# Fitting a minibinder to a TetR-type protein

How can a small protein cover a largely nonpolar stretch of helices while also accommodating the charged side chains scattered around it? That is the problem posed by this site on a bacterial HTH TetR-type domain-containing protein. The binder has 64 residues and meets the site with two helices joined by a loop.

Target sequence: MTEARRRDANATKAALLRAAGELFTERGFDRATVRDIADLAGVNQSLLFRYFGSKEELFHAVLAIQTRELVAESPAEKVLARTLARMLDEKRDPSSQSSWYAALRSSGHDSAADAIRKQLGEDYIRALISLTDAEDADLRADLVLAWVLGLGMLRSVVGKKPLVDADPQRVAKHVLSAAATLLERLDTDPAS

Starting binder: GLTEDEREDLEALLYQFGNLMKSIVKLYIAGGLSPENLARMQAKADEAEEAYEQAQAILEKADQ

In silico complex, binder last:
């Protein structure tokens, strides 16, 4: 691939990712259509399918960028707290949280662990593993992640009343305090 | 702070809690939100809630 073609493809991908990020945030996964994303990006929707394959894969690419930015901007000790703050933010569109879980289910991955690792990326997983000297650090990180995702699912998808009605800051504090037993270097302050 | 025994008890509860959360996620991936699958997820959530409440009690006591 020539340098000029690579620059053109990268510019088109960036425009689609920016437009998708805006529309997914504004409307949620379901109401952000491929046509509207392509129109906002100023490109033909056939290029969306060529570069990303599907709306689901574009959504996962947007999430991967957002996760990479969170990890890059955060000390490892704060990564989980900031994930919880985003997950529990009452201003976020509920359909975006539900869309994340629906997209996870439709991703075609053999297991939840594989799907989670692919969406979060290696740097996120490494950040959590780095928070403990325990011999089973990989398992501890996996359990804490399953914990956070399970709580998010119980709150946003199942609608379990104690979690829906609870103060988000209090929920985050309890989760972080408990998780610090498994990941001893974890920052337990949810306000950071 | 936590005594050695309290830390060991807390760690065991958190392993149990994590494994129950893992089961809930697995149930969702496999069966979605059918009424039968929701009931299974809810039963696991109730077990996880008990483990979480015991872990919380240990942590709250340690803060006093």
């Amino acid at each position: 691939m020539t340098e000029a073609r690579r620059r053109d493809a990268n510019a088109t991908k960036a425009a689609l990712l920016r437009a998708a990020g805006e529309l997914f945030t504004e409307r949620g996964f379901d109401r952000a259509t491929v046509r509207d994303i392509a129109d906002l990006a100023g490109v033909n929707q056939s290029l969306l399918f060529r570069y990303f394959g599907s709306k689901e894969e574009l959504f996962h690419a947007v999430l991967a960028i957002q996760t990479r930015e969170l990890v890059a901007e955060s000390p490892a000790e704060k990564v989980l707290a900031r994930t919880l703050a985003r997950m529990l933010d009452e201003k976020r569109d509920p359909s975006s949280q539900s869309s994340w879980y629906a997209a996870l289910r439709s991703s075609g991955h053999d297991s939840a662990a594989d799907a989670i690792r692919k969406q979060l990326g290696e740097d996120y997983i490494r950040a959590l593993i780095s928070l403990t000297d325990a011999e089973d650090a990989d398992l501890r990180a996996d359990l804490v992640l399953a914990w956070v995702l399970g709580l998010g699912m119980l709150r946003s998808v199942v609608g379990k009343k104690p979690l829906v009605d609870a103060d988000p800051q209090r929920v985050a504090k309890h989760v972080l305090s408990a998780a610090a037993t498994l990941l001893e270097r974890l920052d337990t302050d949810p306000a950071s | 702070g936590l005594t050695e025994d309290e830390r060991e008890d807390l760690e065991a509860l958190l392993y149990q809690f994590g494994n129950l959360m893992k089961s809930i996620v697995k149930l969702y991936i496999a069966g979605g939100l059918s009424p039968e699958n929701l009931a299974r997820m809810q039963a696991k959530a109730d077990e996880a809630e008990e483990a979480y409440e015991q872990a919380q009690a240990i942590l709250e006591k340690a803060d006093q």

All structures and effects on binding described here come from computer prediction, not from laboratory measurement. Each variant makes one change to the binder and is compared with the baseline, the best design so far.

## Y28R

How would Y28R change the binder's engagement with the target? It is predicted to weaken it.

In the binder's first helix, Y28 lies against target Y101, R105 and M153, and its backbone hydrogen-bonds to R105. With arginine, the complex cannot be modelled reliably. Giving up the aromatic ring and bringing a positive charge near R105 probably both hurt.

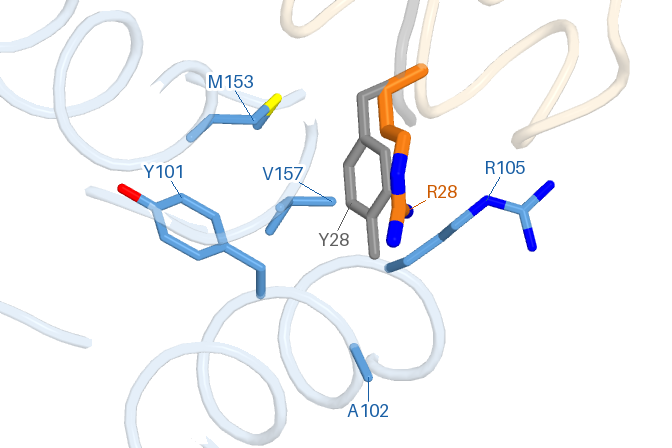
Y28R laid onto the baseline's pose near target Y101, R105 and M153, with the old side chain gray, the new one orange and target residues blue. The close-ups each come from a single predicted structure, whose polar contacts are dashed; a bond that most other predictions lack is treated as absent in the text.

## E49R

Is the E49R variant worse at binding than the baseline? No, it is predicted to be about equivalent, and the baseline stays.

E49, in the second helix, forms a salt bridge with target K160, whereas arginine finds no lasting partner. The bridge seems dispensable, perhaps because binder D46 also pairs with K160.

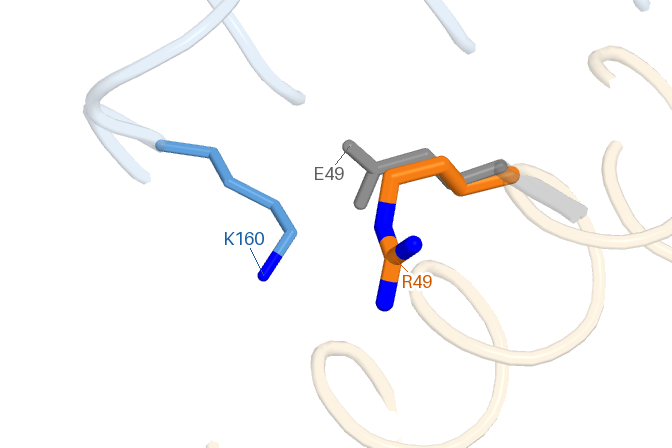
E49R beside target K160.

## M41Y

Does M41Y raise binding? It doesn't; predicted binding falls.

M41, in the second helix, rests on target M153. The tyrosine variant has no dependable placement on the target. A rigid ring with a hydroxyl may be a poor substitute for a flexible, nonpolar chain.

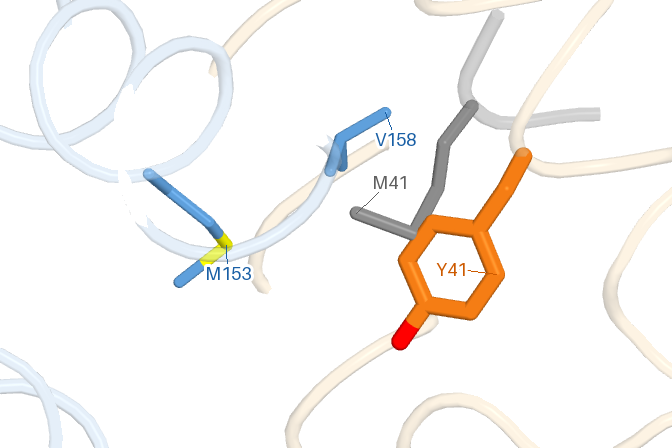
M41Y with target M153 and V158.

## G18M

Is G18M expected to increase affinity? No, a decrease is expected.

G18, in the first helix, only grazes target L143 and A146. Methionine might seem able to fill a gap, but it leaves the binding arrangement uncertain. The helices probably approach too closely here for a long side chain.

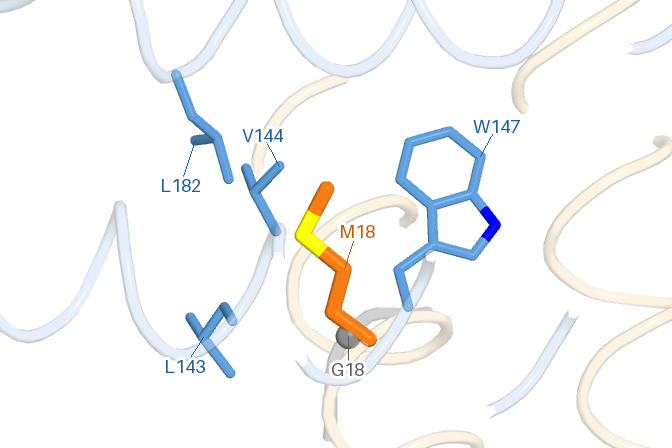
G18M among target L143, V144, W147 and L182.

## G32S

Is this binder improved by G32S? It appears not; modelled binding worsens.

G32 sits in the binder's loop and brushes target R105. The serine variant cannot be positioned with confidence. So faint a contact does not explain the loss, though the turn may need a backbone shape that glycine adopts more easily.

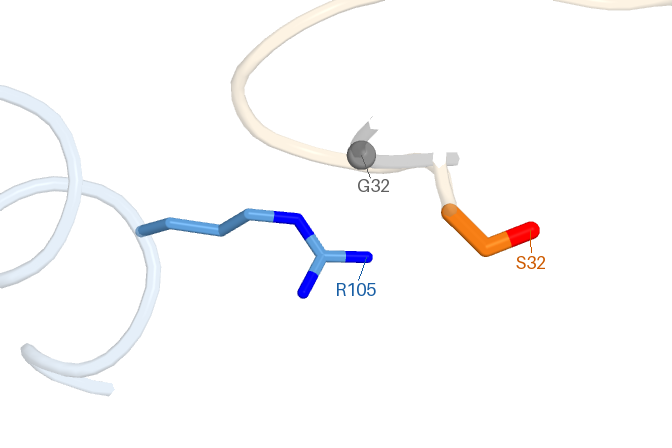
G32S laid onto the baseline's pose near target R105.

## L14E

What would L14E do to engagement with the target? It weakens it in the prediction.

L14, in the first helix, nestles among target W147, A178, T181 and L182. Glutamate yields no trustworthy model of the complex. Burying a carboxylate in this mostly nonpolar patch would strip away its water, a likely reason for the decline.

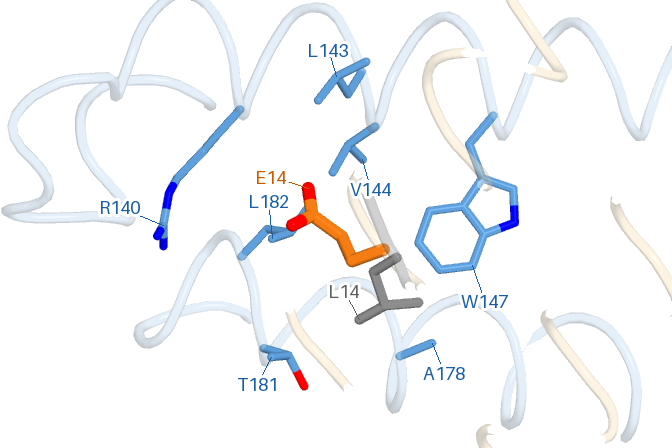
L14E laid onto the baseline's pose near target W147, A178, T181 and L182.

## M41E

Does the M41E variant bind worse than the baseline? Yes, it is predicted to.

Glutamate replaces the methionine that leans on target M153, and no clear binding mode emerges. It is slimmer than tyrosine, so bulk alone is an unlikely explanation; polarity may matter as well.

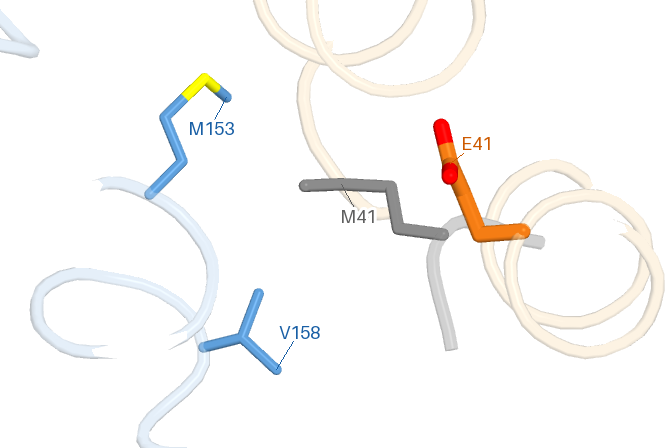
M41E with target M153 and V158.

## E11D

Does E11D raise binding? No, it lowers computed binding.

E11, in the first helix, makes a salt bridge with target R140. Aspartate keeps the charge but is one carbon shorter, and the variant's position on the target is unresolved. It may fall short of R140, and it also favors helices less than glutamate does.

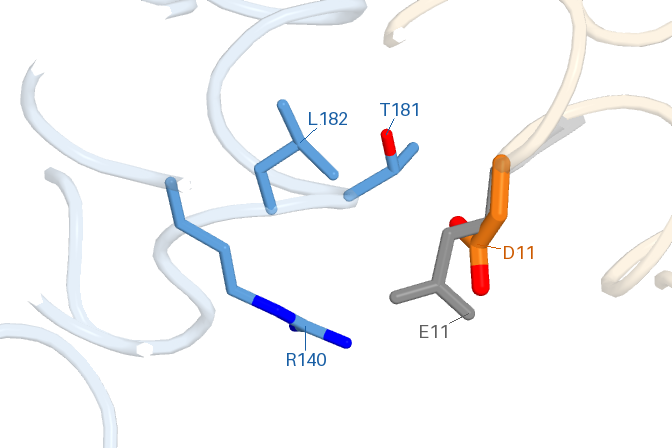
E11D near target R140, T181 and L182.

## M41K

Should M41K increase affinity? No, affinity is expected to drop.

Lysine is long and flexible like methionine, yet it too gives no reliable complex. Tyrosine, glutamate and lysine all bring a polar tip, which suggests that the spot beside target M153 prefers a nonpolar side chain.

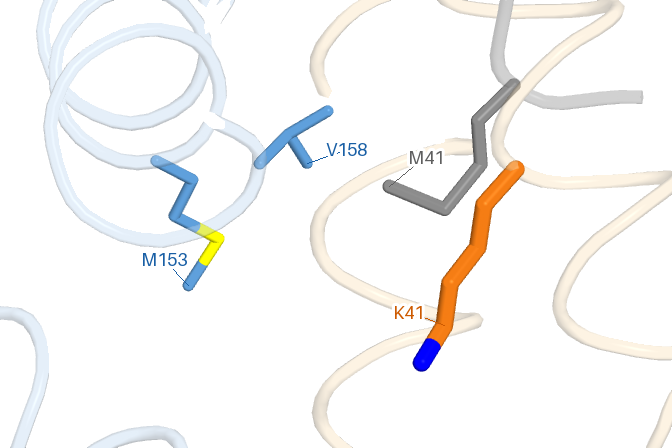
M41K with target M153 and V158.

## K22Q

Does K22Q improve this binder? It appears so in the prediction, and the variant becomes the baseline.

K22, in the first helix, forms a salt bridge with target D142 and touches A146. Glutamine keeps the A146 contact and gives up the bridge. The contacts alone do not explain the gain, but a neutral side chain may be easier to bury here than a charged one.

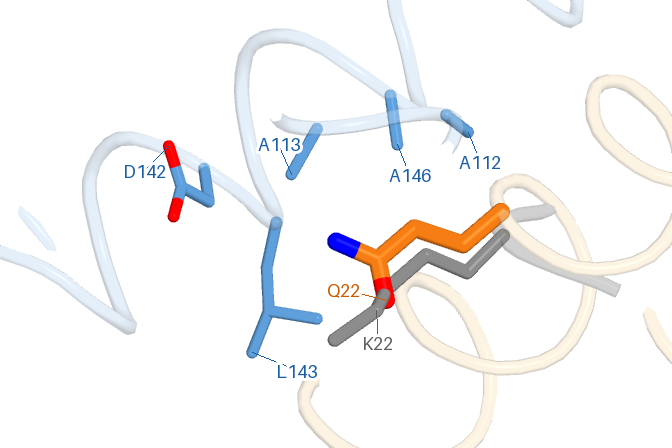
K22Q near target D142, L143 and A146.

## Y15D

How would Y15D affect engagement with the target? It is predicted to weaken it greatly.

Y15, in the first helix, hydrogen-bonds to target D136 and R140 while lying against L139, L143 and L182. With aspartate, the model settles on no credible arrangement. This short side chain probably cannot replace the ring's packing or reach, and its charge may repel D136.

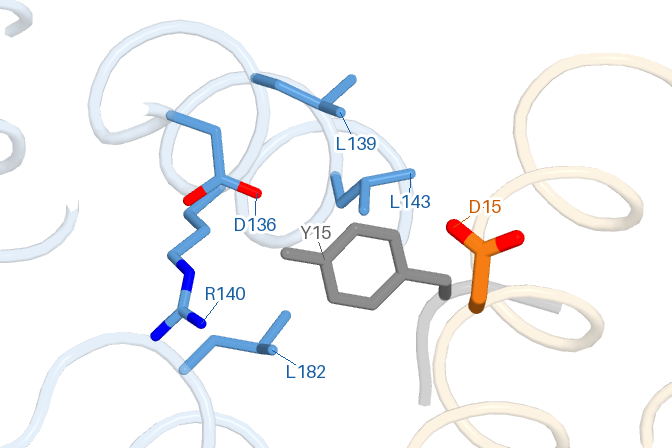
Y15D among target D136, L139, R140, L143 and L182.

## L33Q

Is the L33Q variant a worse binder than the baseline? No, it is predicted to be better, and the change is kept alongside K22Q.

Leucine and glutamine at this loop position both touch target V157. The differences lie elsewhere: binder Y28 now reaches target V157, and binder M41 reaches target V158. Glutamine may let the loop and its neighbors settle more snugly.

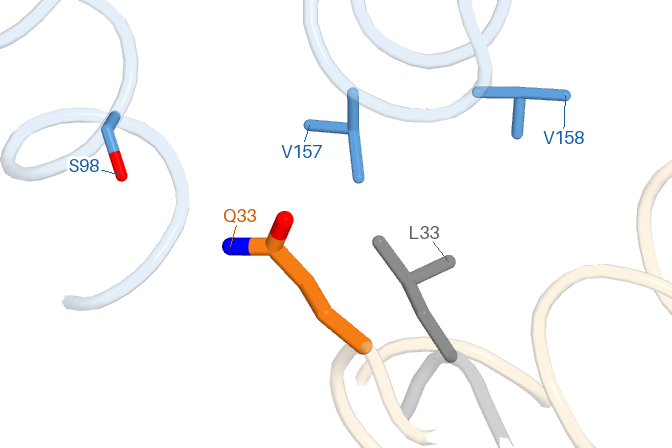
L33Q near target S98, V157 and V158.

## L38I

Does L38I raise binding? It doesn't; predicted binding is roughly flat, so leucine stays.

L38, in the second helix, contacts target V158, and isoleucine touches both V157 and V158. Either branched hydrocarbon seems to suit these valines, and the added contact brings no evident benefit.

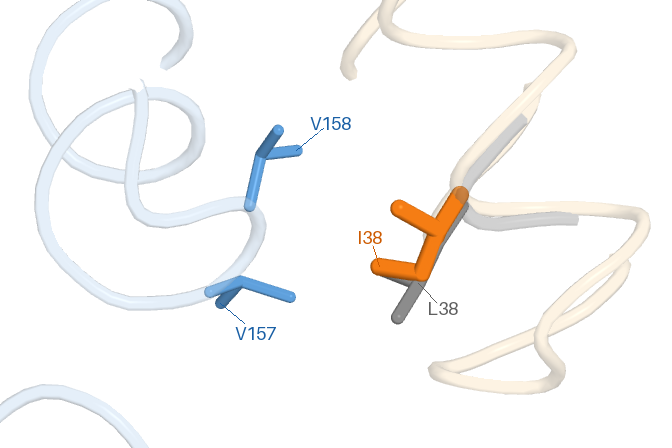
L38I beside target V157 and V158.

## Q42E

Is Q42E expected to increase affinity? Yes, an increase is expected, and the change joins the baseline.

Q42, in the second helix, only skims target V158 and K160. Glutamate forms a salt bridge with K160, while binder E49 loses its own bridge to that lysine. Binder Q22 also gains contact with target L143. Position 42 may simply be the better place from which to pair with K160.

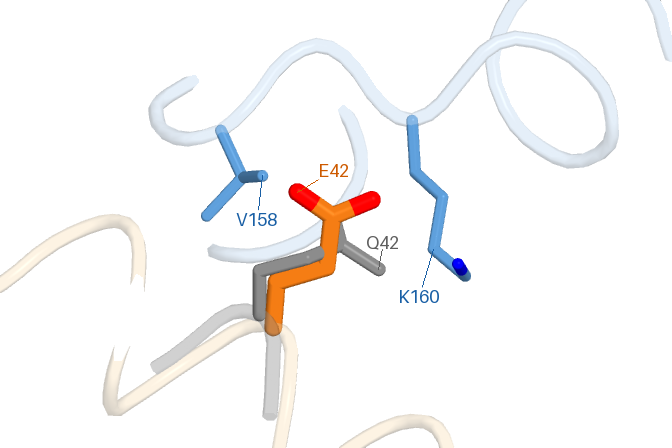
Q42E with target V158 and K160.

## I24L

Is this binder improved by I24L? The prediction says so, and the change is carried forward.

In the baseline, I24 of the first helix touches target L154. Leucine extends across G150, M153 and L154, although binder V25 loses contact with target L149, and binder A45 with target K160. Leucine branches farther from the backbone, which probably helps it reach the hollow beside G150.

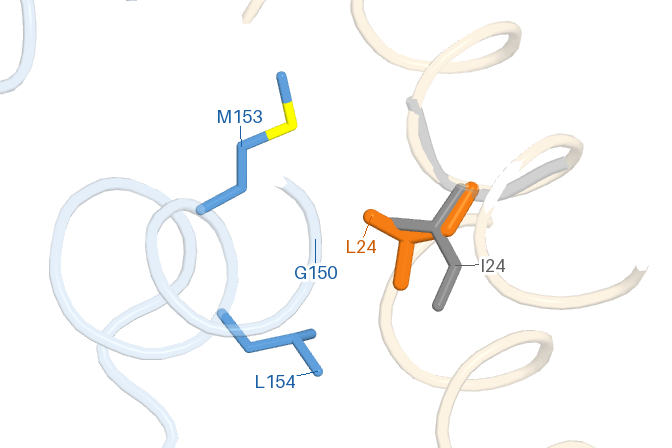
I24L against target G150, M153 and L154.

## The resulting design

The best design combines K22Q, I24L, L33Q and Q42E. It is predicted to bind far better than the starting binder, and its interface is modelled with confidence.

Final binder: GLTEDEREDLEALLYQFGNLMQSLVKLYIAGGQSPENLARMEAKADEAEEAYEQAQAILEKADQ

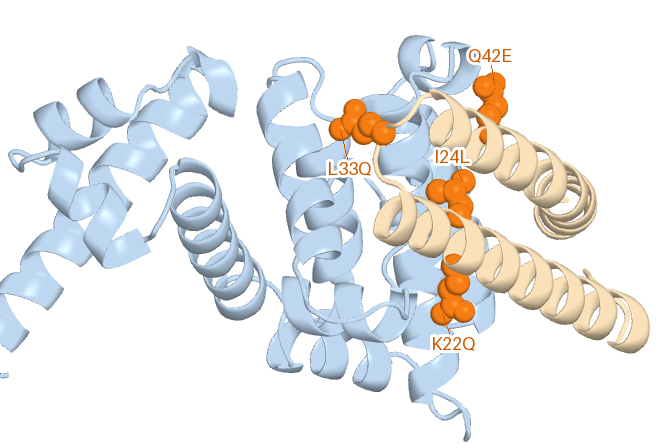
The whole final complex, with the target pale blue, the binder pale orange and the side chains that differ from the start as orange spheres.

## What this target wants from a binder

The predictions favor a nonpolar core: binder L14 against target W147 and L182, L24 over target G150, M153 and L154, and M41 against target M153 and V158. Binder F17, M21, V25 and I29 add packing, though none was varied. Tyrosine is favored at binder positions 15 and 28, where it combines broad packing with hydrogen bonds.

Around that core, the models favor glutamate at binder position 11 for target R140 and at 42 for target K160, which binder D46 also engages. Glutamine is preferred to lysine at binder position 22 and to leucine at 33. Position 38 accepts leucine or isoleucine, and 49 tolerates a charge reversal.

The predictions argue against charges at binder positions 14, 15, 28 and 41, tyrosine at 41, a shorter acid at 11, and replacing the glycines at 18 and 32, at least with the residues tried.